The target is a plasmid stabilization protein from the DPANN group.

Target sequence: MKKKPERINRVIFAEPSLKKAFEDLEKGKYEDKQLAEFLKRAIRDLKENPLCGIKIPSKLWPKEYIKKYEITNLRKYDLPDGWRLIYTIEGNELEIISILIEWFNHKDYDRKFKY

Starting binder sequence: MTVFETLDQLTAAIIAPAESEQERMAARQHADELRRLLELASRGPVNPSDDERRAARKAIRMLKLYLSDAGGAEEAEEYTDATERFLRERGFDA

In silico complex, binder last:
Amino acid sequence: MKKKPERINRVIFAEPSLKKAFEDLEKGKYEDKQLAEFLKRAIRDLKENPLCGIKIPSKLWPKEYIKKYEITNLRKYDLPDGWRLIYTIEGNELEIISILIEWFNHKDYDRKFKY
Amino acid sequence: MTVFETLDQLTAAIIAPAESEQERMAARQHADELRRLLELASRGPVNPSDDERRAARKAIRMLKLYLSDAGGAEEAEEYTDATERFLRERGFDA
């Protein structure tokens, strides 16, 4: 008897505007294209292992993320040059989705996630 | 167009480009849950439980996510607005 299919890992942008922002990076200047390449690597890693990022403690979760996305977990993937990609994981028996919420440079990340 | 017809159209729009049966089944699961809640709401004014409110919001959020991923971002927004309005009018105000 065949075993049940394993869950598939997906990566999806939380908002169409975030997907648009990623596409704009791909068409931008050198710095934008570099960030787009960092994000593409992160997406590949998340498709392999949704848990490859670092947990963000719940006391630091932005109120707007809780309200808008009703998150039950929040993680960051550290990118080169101090960038952070913020995502949340939704899953069931069929799939695990890494939902990309925002990315920040180090300064903006510190401002967003300060207590 | 009714919210039920809208749900069927948008579910089909998610499923048609899907690349795996798991993707199709996951979309159907959320669509089935939302249909159940819409049917409950269509019978008349209700006082839904907190669990029912959360289930409706989650199903809408997931279908919107899947539809946006499939390239239907404008349809996803229209569906979300119409469905949320239907539920709000019938007691799913949170």

Every structure and binding outcome here is a computed prediction, not a measurement.

## Variant 1: Glu23Gln and Tyr66Ile

In the starting binder, Glu23 on helix 2 touches target Ile8 and forms a salt bridge with Arg10. Binder Tyr66, on helix 3, lies against target Arg10, Glu95 and Ile97, hydrogen bonding to Glu95. The double mutant scores above the start and becomes the running best.

Gln23 still touches target Ile8 and Arg10, without the salt bridge, while Ile66 contacts only target Ile97. Helix 2 gains hydrogen bonds to target Asn92 and Leu94. The binder may settle more favorably, but neither mutation can be credited alone.

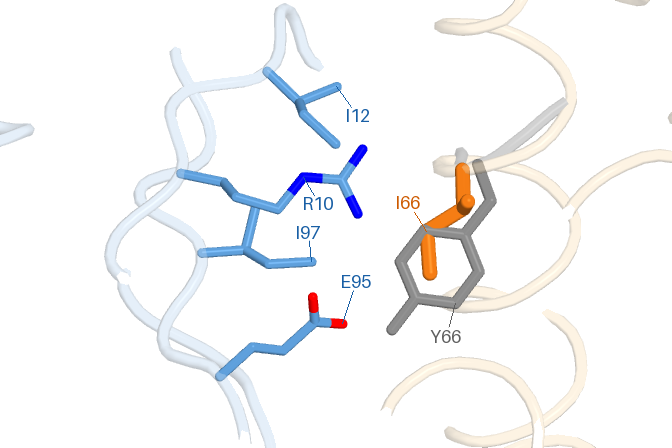
Tyr66Ile, with the old side chain in gray, the new one in orange, and target Arg10, Ile12, Glu95 and Ile97 in blue. Only one of the repeated predictions is pictured each time, with dashes for its possible hydrogen bonds; the discussion ignores those that don't recur across predictions.

## Variant 2: Arg61Tyr

Binder Arg61, on helix 3, forms a salt bridge with target Glu70. With tyrosine here, predicted affinity is far lower than for the running best. The binder can no longer be placed reliably, so its new contacts are unknown. A rigid, neutral ring probably cannot replace a flexible positive charge beside this acidic residue.

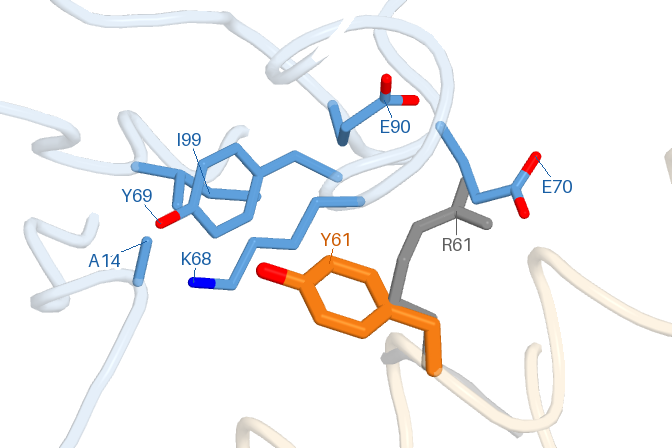
Arg61Tyr near target Tyr69, Glu70 and Glu90.

## Variant 3: Ala26Ser

On binder helix 2, Ala26 rests against target Leu94 and Glu95, and its backbone hydrogen bonds to Asn92. The variant scores about level with the running best and is not kept. Ser26 adds hydrogen bonds to target Asn92 and Glu95, but binder Gln22, Gln29 and His30 lose bonds to the same stretch, which may cancel the gain.

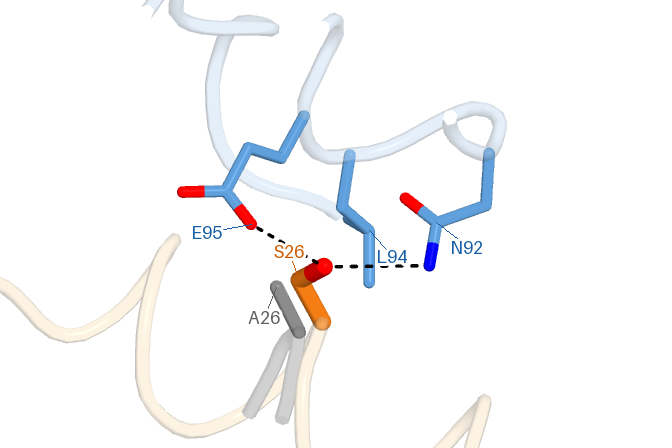
Ala26Ser with target Asn92, Leu94 and Glu95.

## Variant 4: Gln29Val

Binder Gln29, on helix 2, hydrogen bonds to target Asn92 and the backbone of Glu93. Predicted affinity is essentially unchanged by valine, and the running best stands. Val29 touches target Asn92 without those bonds, suggesting that they contribute little overall, perhaps because water can satisfy the same groups.

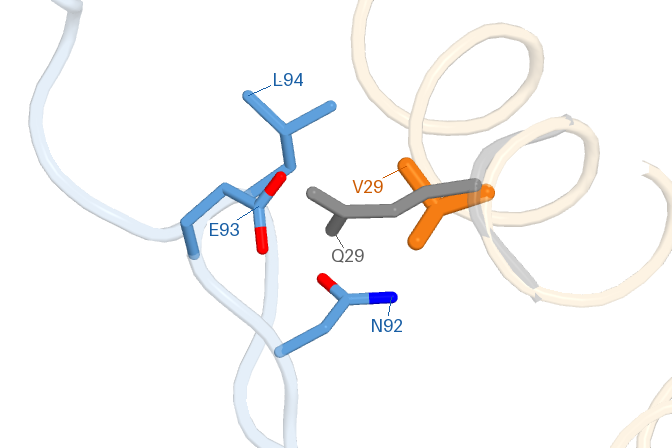
Gln29Val beside target Asn92, Glu93 and Leu94.

## Variant 5: Ile66Gln

This mutation places an amide where binder Ile66 makes a hydrophobic contact with target Ile97. It scores below the running best, so isoleucine stays. Gln66 trades that contact for a hydrogen bond to target Glu95, and helix 2 loses the bonds gained in variant 1. The original tyrosine also bonded to target Glu95, so a compact nonpolar residue appears more useful here than a polar partner for that glutamate.

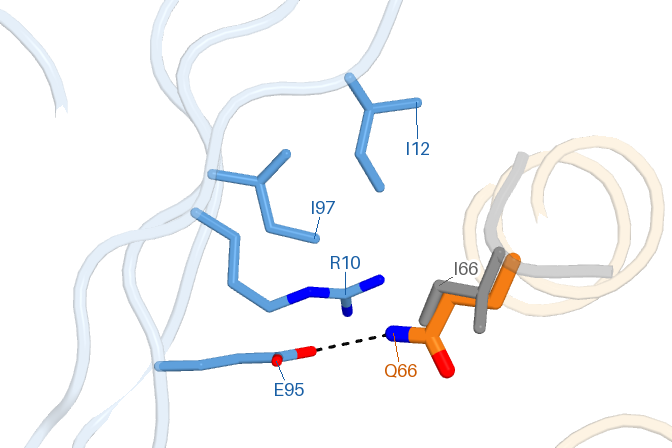
Ile66Gln with target Arg10, Ile12, Glu95 and Ile97.

## Variant 6: Leu65Gly

Binder Leu65, on helix 3, covers a nonpolar patch formed by target Ile12, Ala14 and Ile99. Removing its side chain leaves the variant far below the running best. Gly65 only grazes target Ile12 and Phe13, and nearby binder Met62 shifts from target Glu90 and Ile97 to Ile99. Lost hydrophobic burial is the likely cause, and glycine may also destabilize the helix.

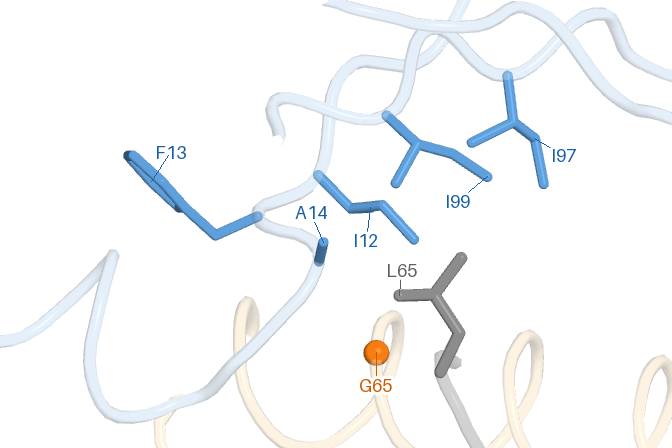
Leu65Gly with target Ile12, Phe13, Ala14 and Ile99.

## Variant 7: Met25Phe and Ser68Asn

Binder Met25, on helix 2, leans against target Leu94, while binder Ser68, on helix 3, just reaches target Pro16. Together the mutations lower predicted affinity, and neither is retained.

Phe25 still meets target Leu94 and Asn68 contacts target Pro16 more fully, but binder Gln29 loses its bond to the backbone of target Glu93. The bulkier ring may disturb the fit against this loop, although either mutation could be responsible.

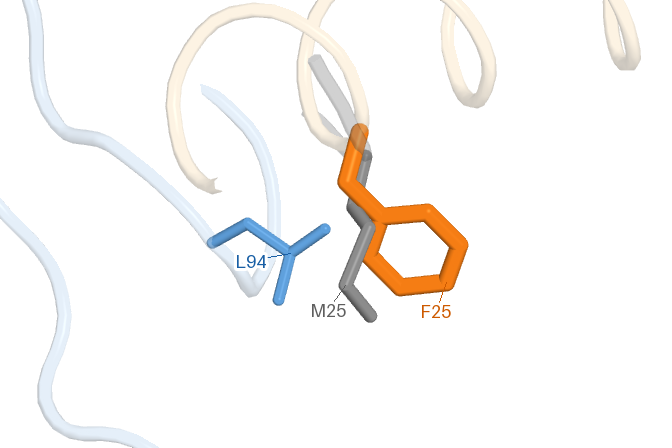
Met25Phe beside target Leu94.

## Variant 8: Met25Val

Here binder Met25, the neighbor of target Leu94, alone is changed, to a shorter, branched residue. The variant scores below the running best. Val25 keeps the leucine contact, yet the bond from binder Gln29 to target Glu93 again disappears. Hydrophobicity alone seems insufficient, and methionine's flexible chain may fit the loop in a way that valine and phenylalanine do not.

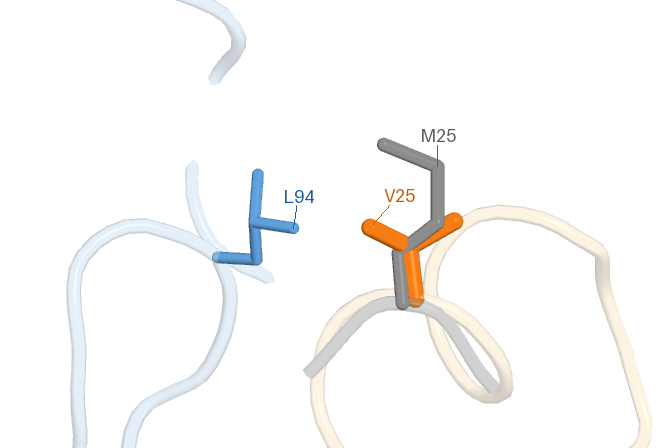
Met25Val beside target Leu94.

## Variant 9: His30Asn

Binder His30, on helix 2, sits against target Asn92 and hydrogen bonds to it and to Glu95. Predicted affinity is much lower with asparagine, and the mutation is dropped. Asn30 retains only the bond to target Asn92, while binder Met25, Ala26 and Gln29 lose interactions with the same loop. The smaller side chain probably supports this loop less well.

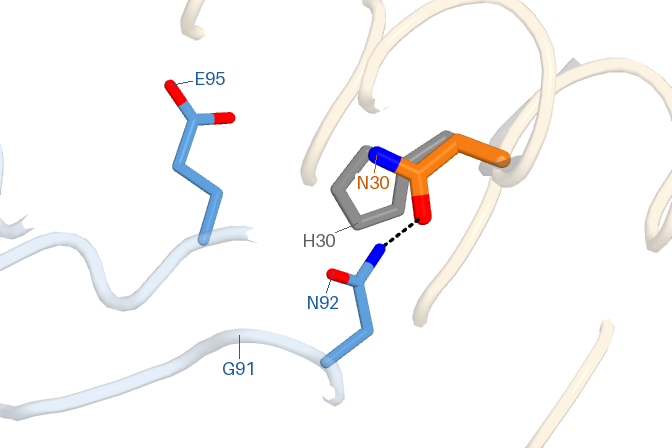
His30Asn with target Gly91, Asn92 and Glu95.

## Variant 10: His30Tyr

The same binder histidine, bonded to target Asn92 and Glu95, now becomes tyrosine. This variant scores above the running best and replaces it, carrying Glu23Gln and Tyr66Ile along.

Tyr30 lies against target Asn92 and hydrogen bonds to the backbone of Gly91 and Asn92, giving up the bond to Glu95. Taken with the asparagine result, this suggests that the loop favors a large ring with a polar group able to reach its main chain.

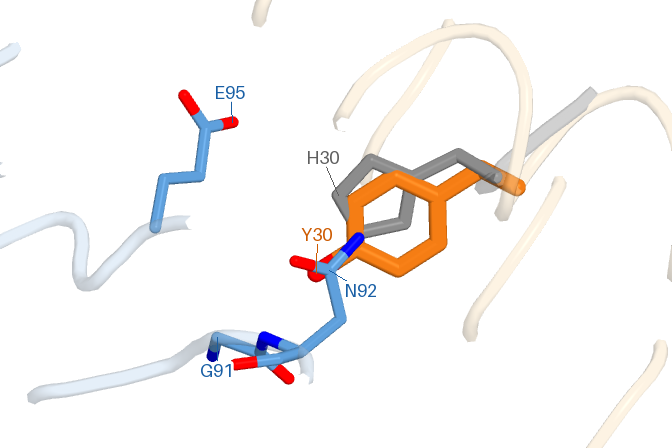
His30Tyr with target Gly91, Asn92 and Glu95.

## Variant 11: Ala26Pro and Asp69Glu

Binder Ala26 touches target Glu95 and bonds through its backbone to Asn92. On helix 3, binder Asp69 contacts target Ile12 and forms a salt bridge with Lys19. The pair scores far below the running best.

No dependable binding arrangement emerges, so contacts cannot explain the drop. Proline is the likelier cause because it disrupts helical hydrogen bonding, but the longer acidic side chain is not tested separately.

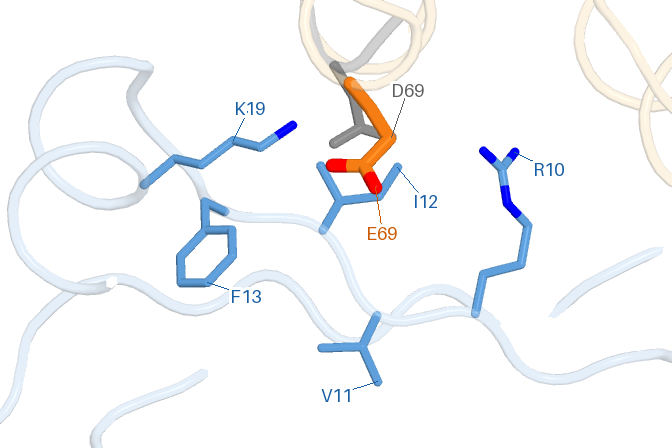
Asp69Glu near target Arg10, Ile12 and Lys19.

## Variant 12: Ser42Ala and Lys58Arg

Binder Ser42, on helix 2, has no consistent partner on the target. Binder Lys58, on helix 3, forms a salt bridge with target Glu90 and hydrogen bonds to the backbone of Gly91. Predicted affinity stays about the same, and neither mutation is adopted.

Ala42 likewise makes no lasting contact, and Arg58 reproduces the lysine's interactions, which may explain the tolerance. Binder Tyr30 loses its bonds to the target backbone without an evident net cost.

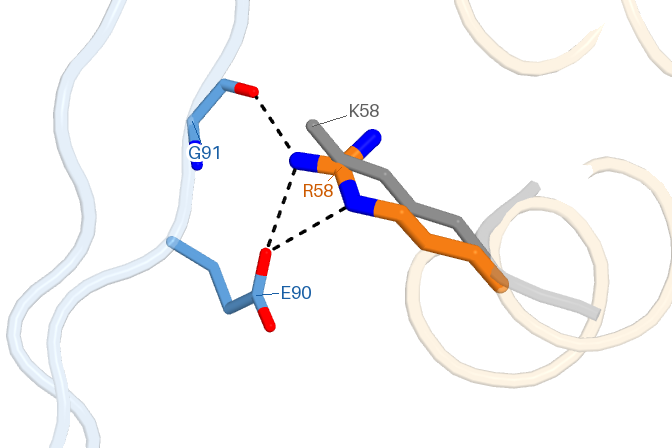
Lys58Arg with target Glu90 and Gly91.

## Variant 13: Lys58Arg

Binder Lys58, the partner of target Glu90 and Gly91, is now mutated alone. The variant scores on a par with the running best, which stays in place. Arg58 again keeps both partners, so either positive side chain appears to serve. Comparison with variant 12 suggests that Ser42Ala has little effect.

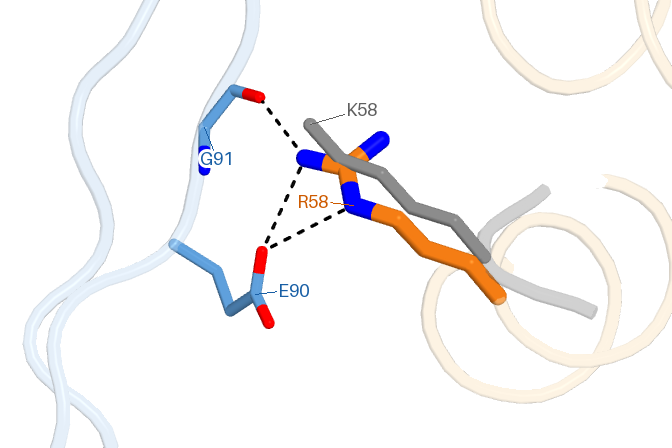
Lys58Arg beside target Glu90 and Gly91.

## Variant 14: Ala26Ser and Leu40Arg

Binder Ala26 contacts target Asn92 and Glu95, whereas binder Leu40, farther along helix 2, does not regularly touch the target. No clear change in predicted affinity follows, and the pair is set aside.

Ser26 hydrogen bonds to target Asn92 and Glu95, and Arg40 finds no stable partner. Binder Gln22 and Tyr30 lose bonds to target Leu94 and Gly91, respectively, so hydrogen bonds again seem to be exchanged without benefit.

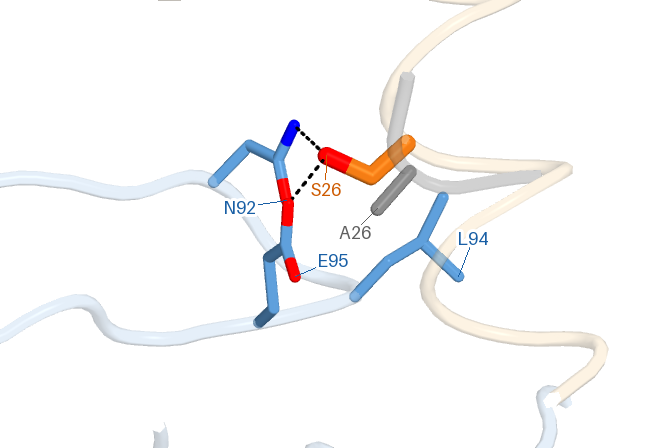
Ala26Ser near target Asn92, Leu94 and Glu95.

## Variant 15: Ala26Ser and Lys58Arg

These mutations alter binder Ala26, next to target Asn92 and Glu95, and binder Lys58, next to target Glu90 and Gly91. The combination roughly matches the running best and is not carried forward.

Arg58 preserves the lysine's contacts and Ser26 makes its added hydrogen bonds, while binder Gln22 and Tyr30 lose bonds to the target loop. Two individually neutral mutations show no sign of reinforcing each other.

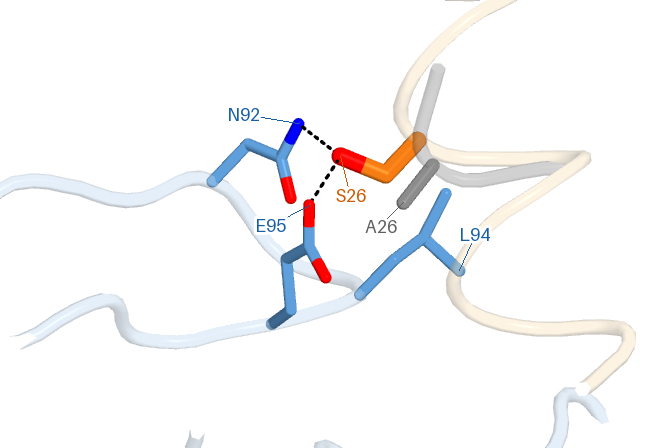
Ala26Ser alongside target Asn92, Leu94 and Glu95.

## Variant 16: Gln22Glu and Ala26Ser

Binder Gln22, on helix 2, hydrogen bonds to the backbone of target Glu6 and Leu94 and touches Ile8 and Leu94. Binder Ala26 meets target Asn92 and Glu95. With both mutated, predicted affinity is lower than for the running best.

Ser26 bonds to target Asn92 and Glu95 as before, but Glu22 keeps only the contact with target Ile8. Since Ala26Ser is neutral elsewhere, Gln22Glu is the probable cause: unlike an amide, a carboxylate cannot donate hydrogen bonds to backbone carbonyls.

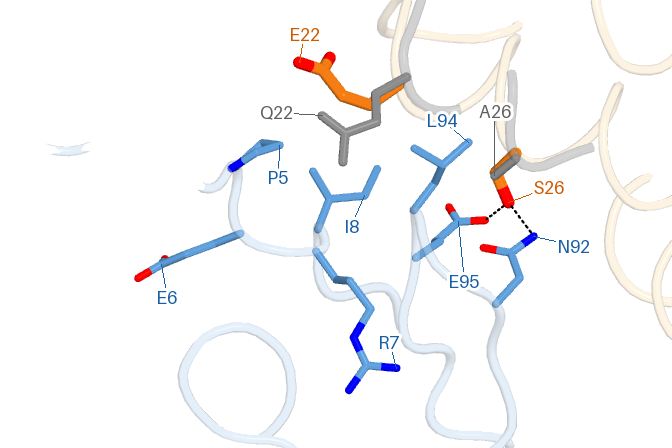
Gln22Glu and Ala26Ser with target Glu6, Ile8, Asn92, Leu94 and Glu95.

## Variant 17: Gln22Arg and Tyr30His

Binder Gln22 bridges the backbone of target Glu6 and Leu94, and binder Tyr30 bonds to that of target Gly91 and Asn92. Introducing arginine and restoring histidine gives a variant that scores far below the running best.

Arg22 touches target Pro5, Ile8 and Leu94 but hydrogen bonds only to Glu6. His30 engages only target Asn92, and binder Lys58 loses its salt bridge to target Glu90. Undoing the gain of variant 10 probably explains part of the drop, and arginine may add to it, though its effect is not isolated.

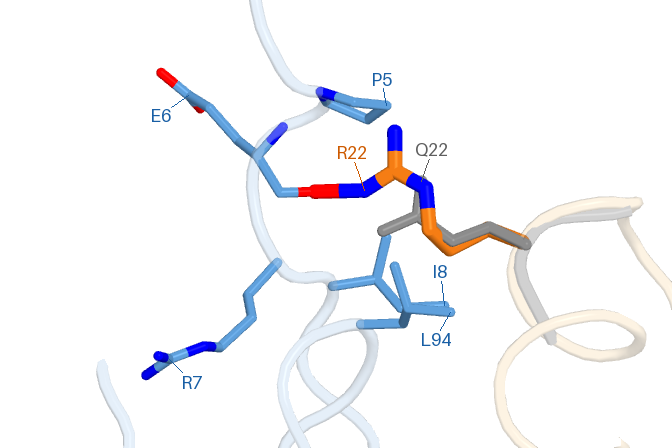
Gln22Arg near target Pro5, Glu6, Ile8 and Leu94.

## The final design

The overall best is variant 10, which carries Glu23Gln, His30Tyr and Tyr66Ile. It scores far above the starting binder, and its interface is predicted with confidence.

Final binder sequence: MTVFETLDQLTAAIIAPAESEQQRMAARQYADELRRLLELASRGPVNPSDDERRAARKAIRMLKLILSDAGGAEEAEEYTDATERFLRERGFDA

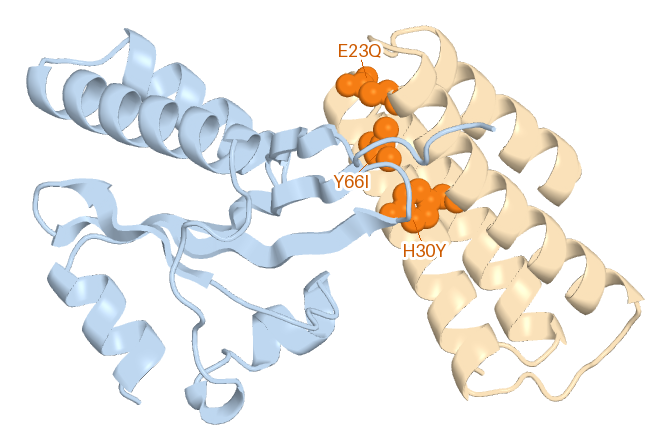
The final complex, with the target in pale blue, the binder in pale orange, and side chains that differ from the start as orange spheres.

## What the predictions favor

On binder helix 2, the predictions favor side chains that fit the target loop from Gly91 to Leu94 and reach its backbone. These are a neutral amide at position 22, a flexible methionine at 25, and tyrosine at 30 in preference to histidine or, especially, asparagine. Position 26 accepts a small residue, alanine or serine, and position 29 tolerates valine. Binder Gln23 lies against target Ile8 and Arg10, though its own contribution is untested.

On helix 3, they favor aliphatic residues, Leu65 and Ile66, over target Ile12, Ala14, Ile97 and Ile99, with binder Met62 alongside. Positive side chains at binder positions 57, 58 and 61 pair with target Glu70 and Glu90, and either lysine or arginine serves at 58. Binder Asp69 supplies a negative partner for target Lys19.

The predictions argue against removing the binder's Leu65 side chain, replacing Arg61 with a neutral ring, or placing glutamine at 66 or valine at 25. Charged residues at 22, phenylalanine at 25 and proline at 26 also look unfavorable, although each appears only in a double mutant. Extra hydrogen bonds bring no predicted gain here when neighboring ones are lost in exchange.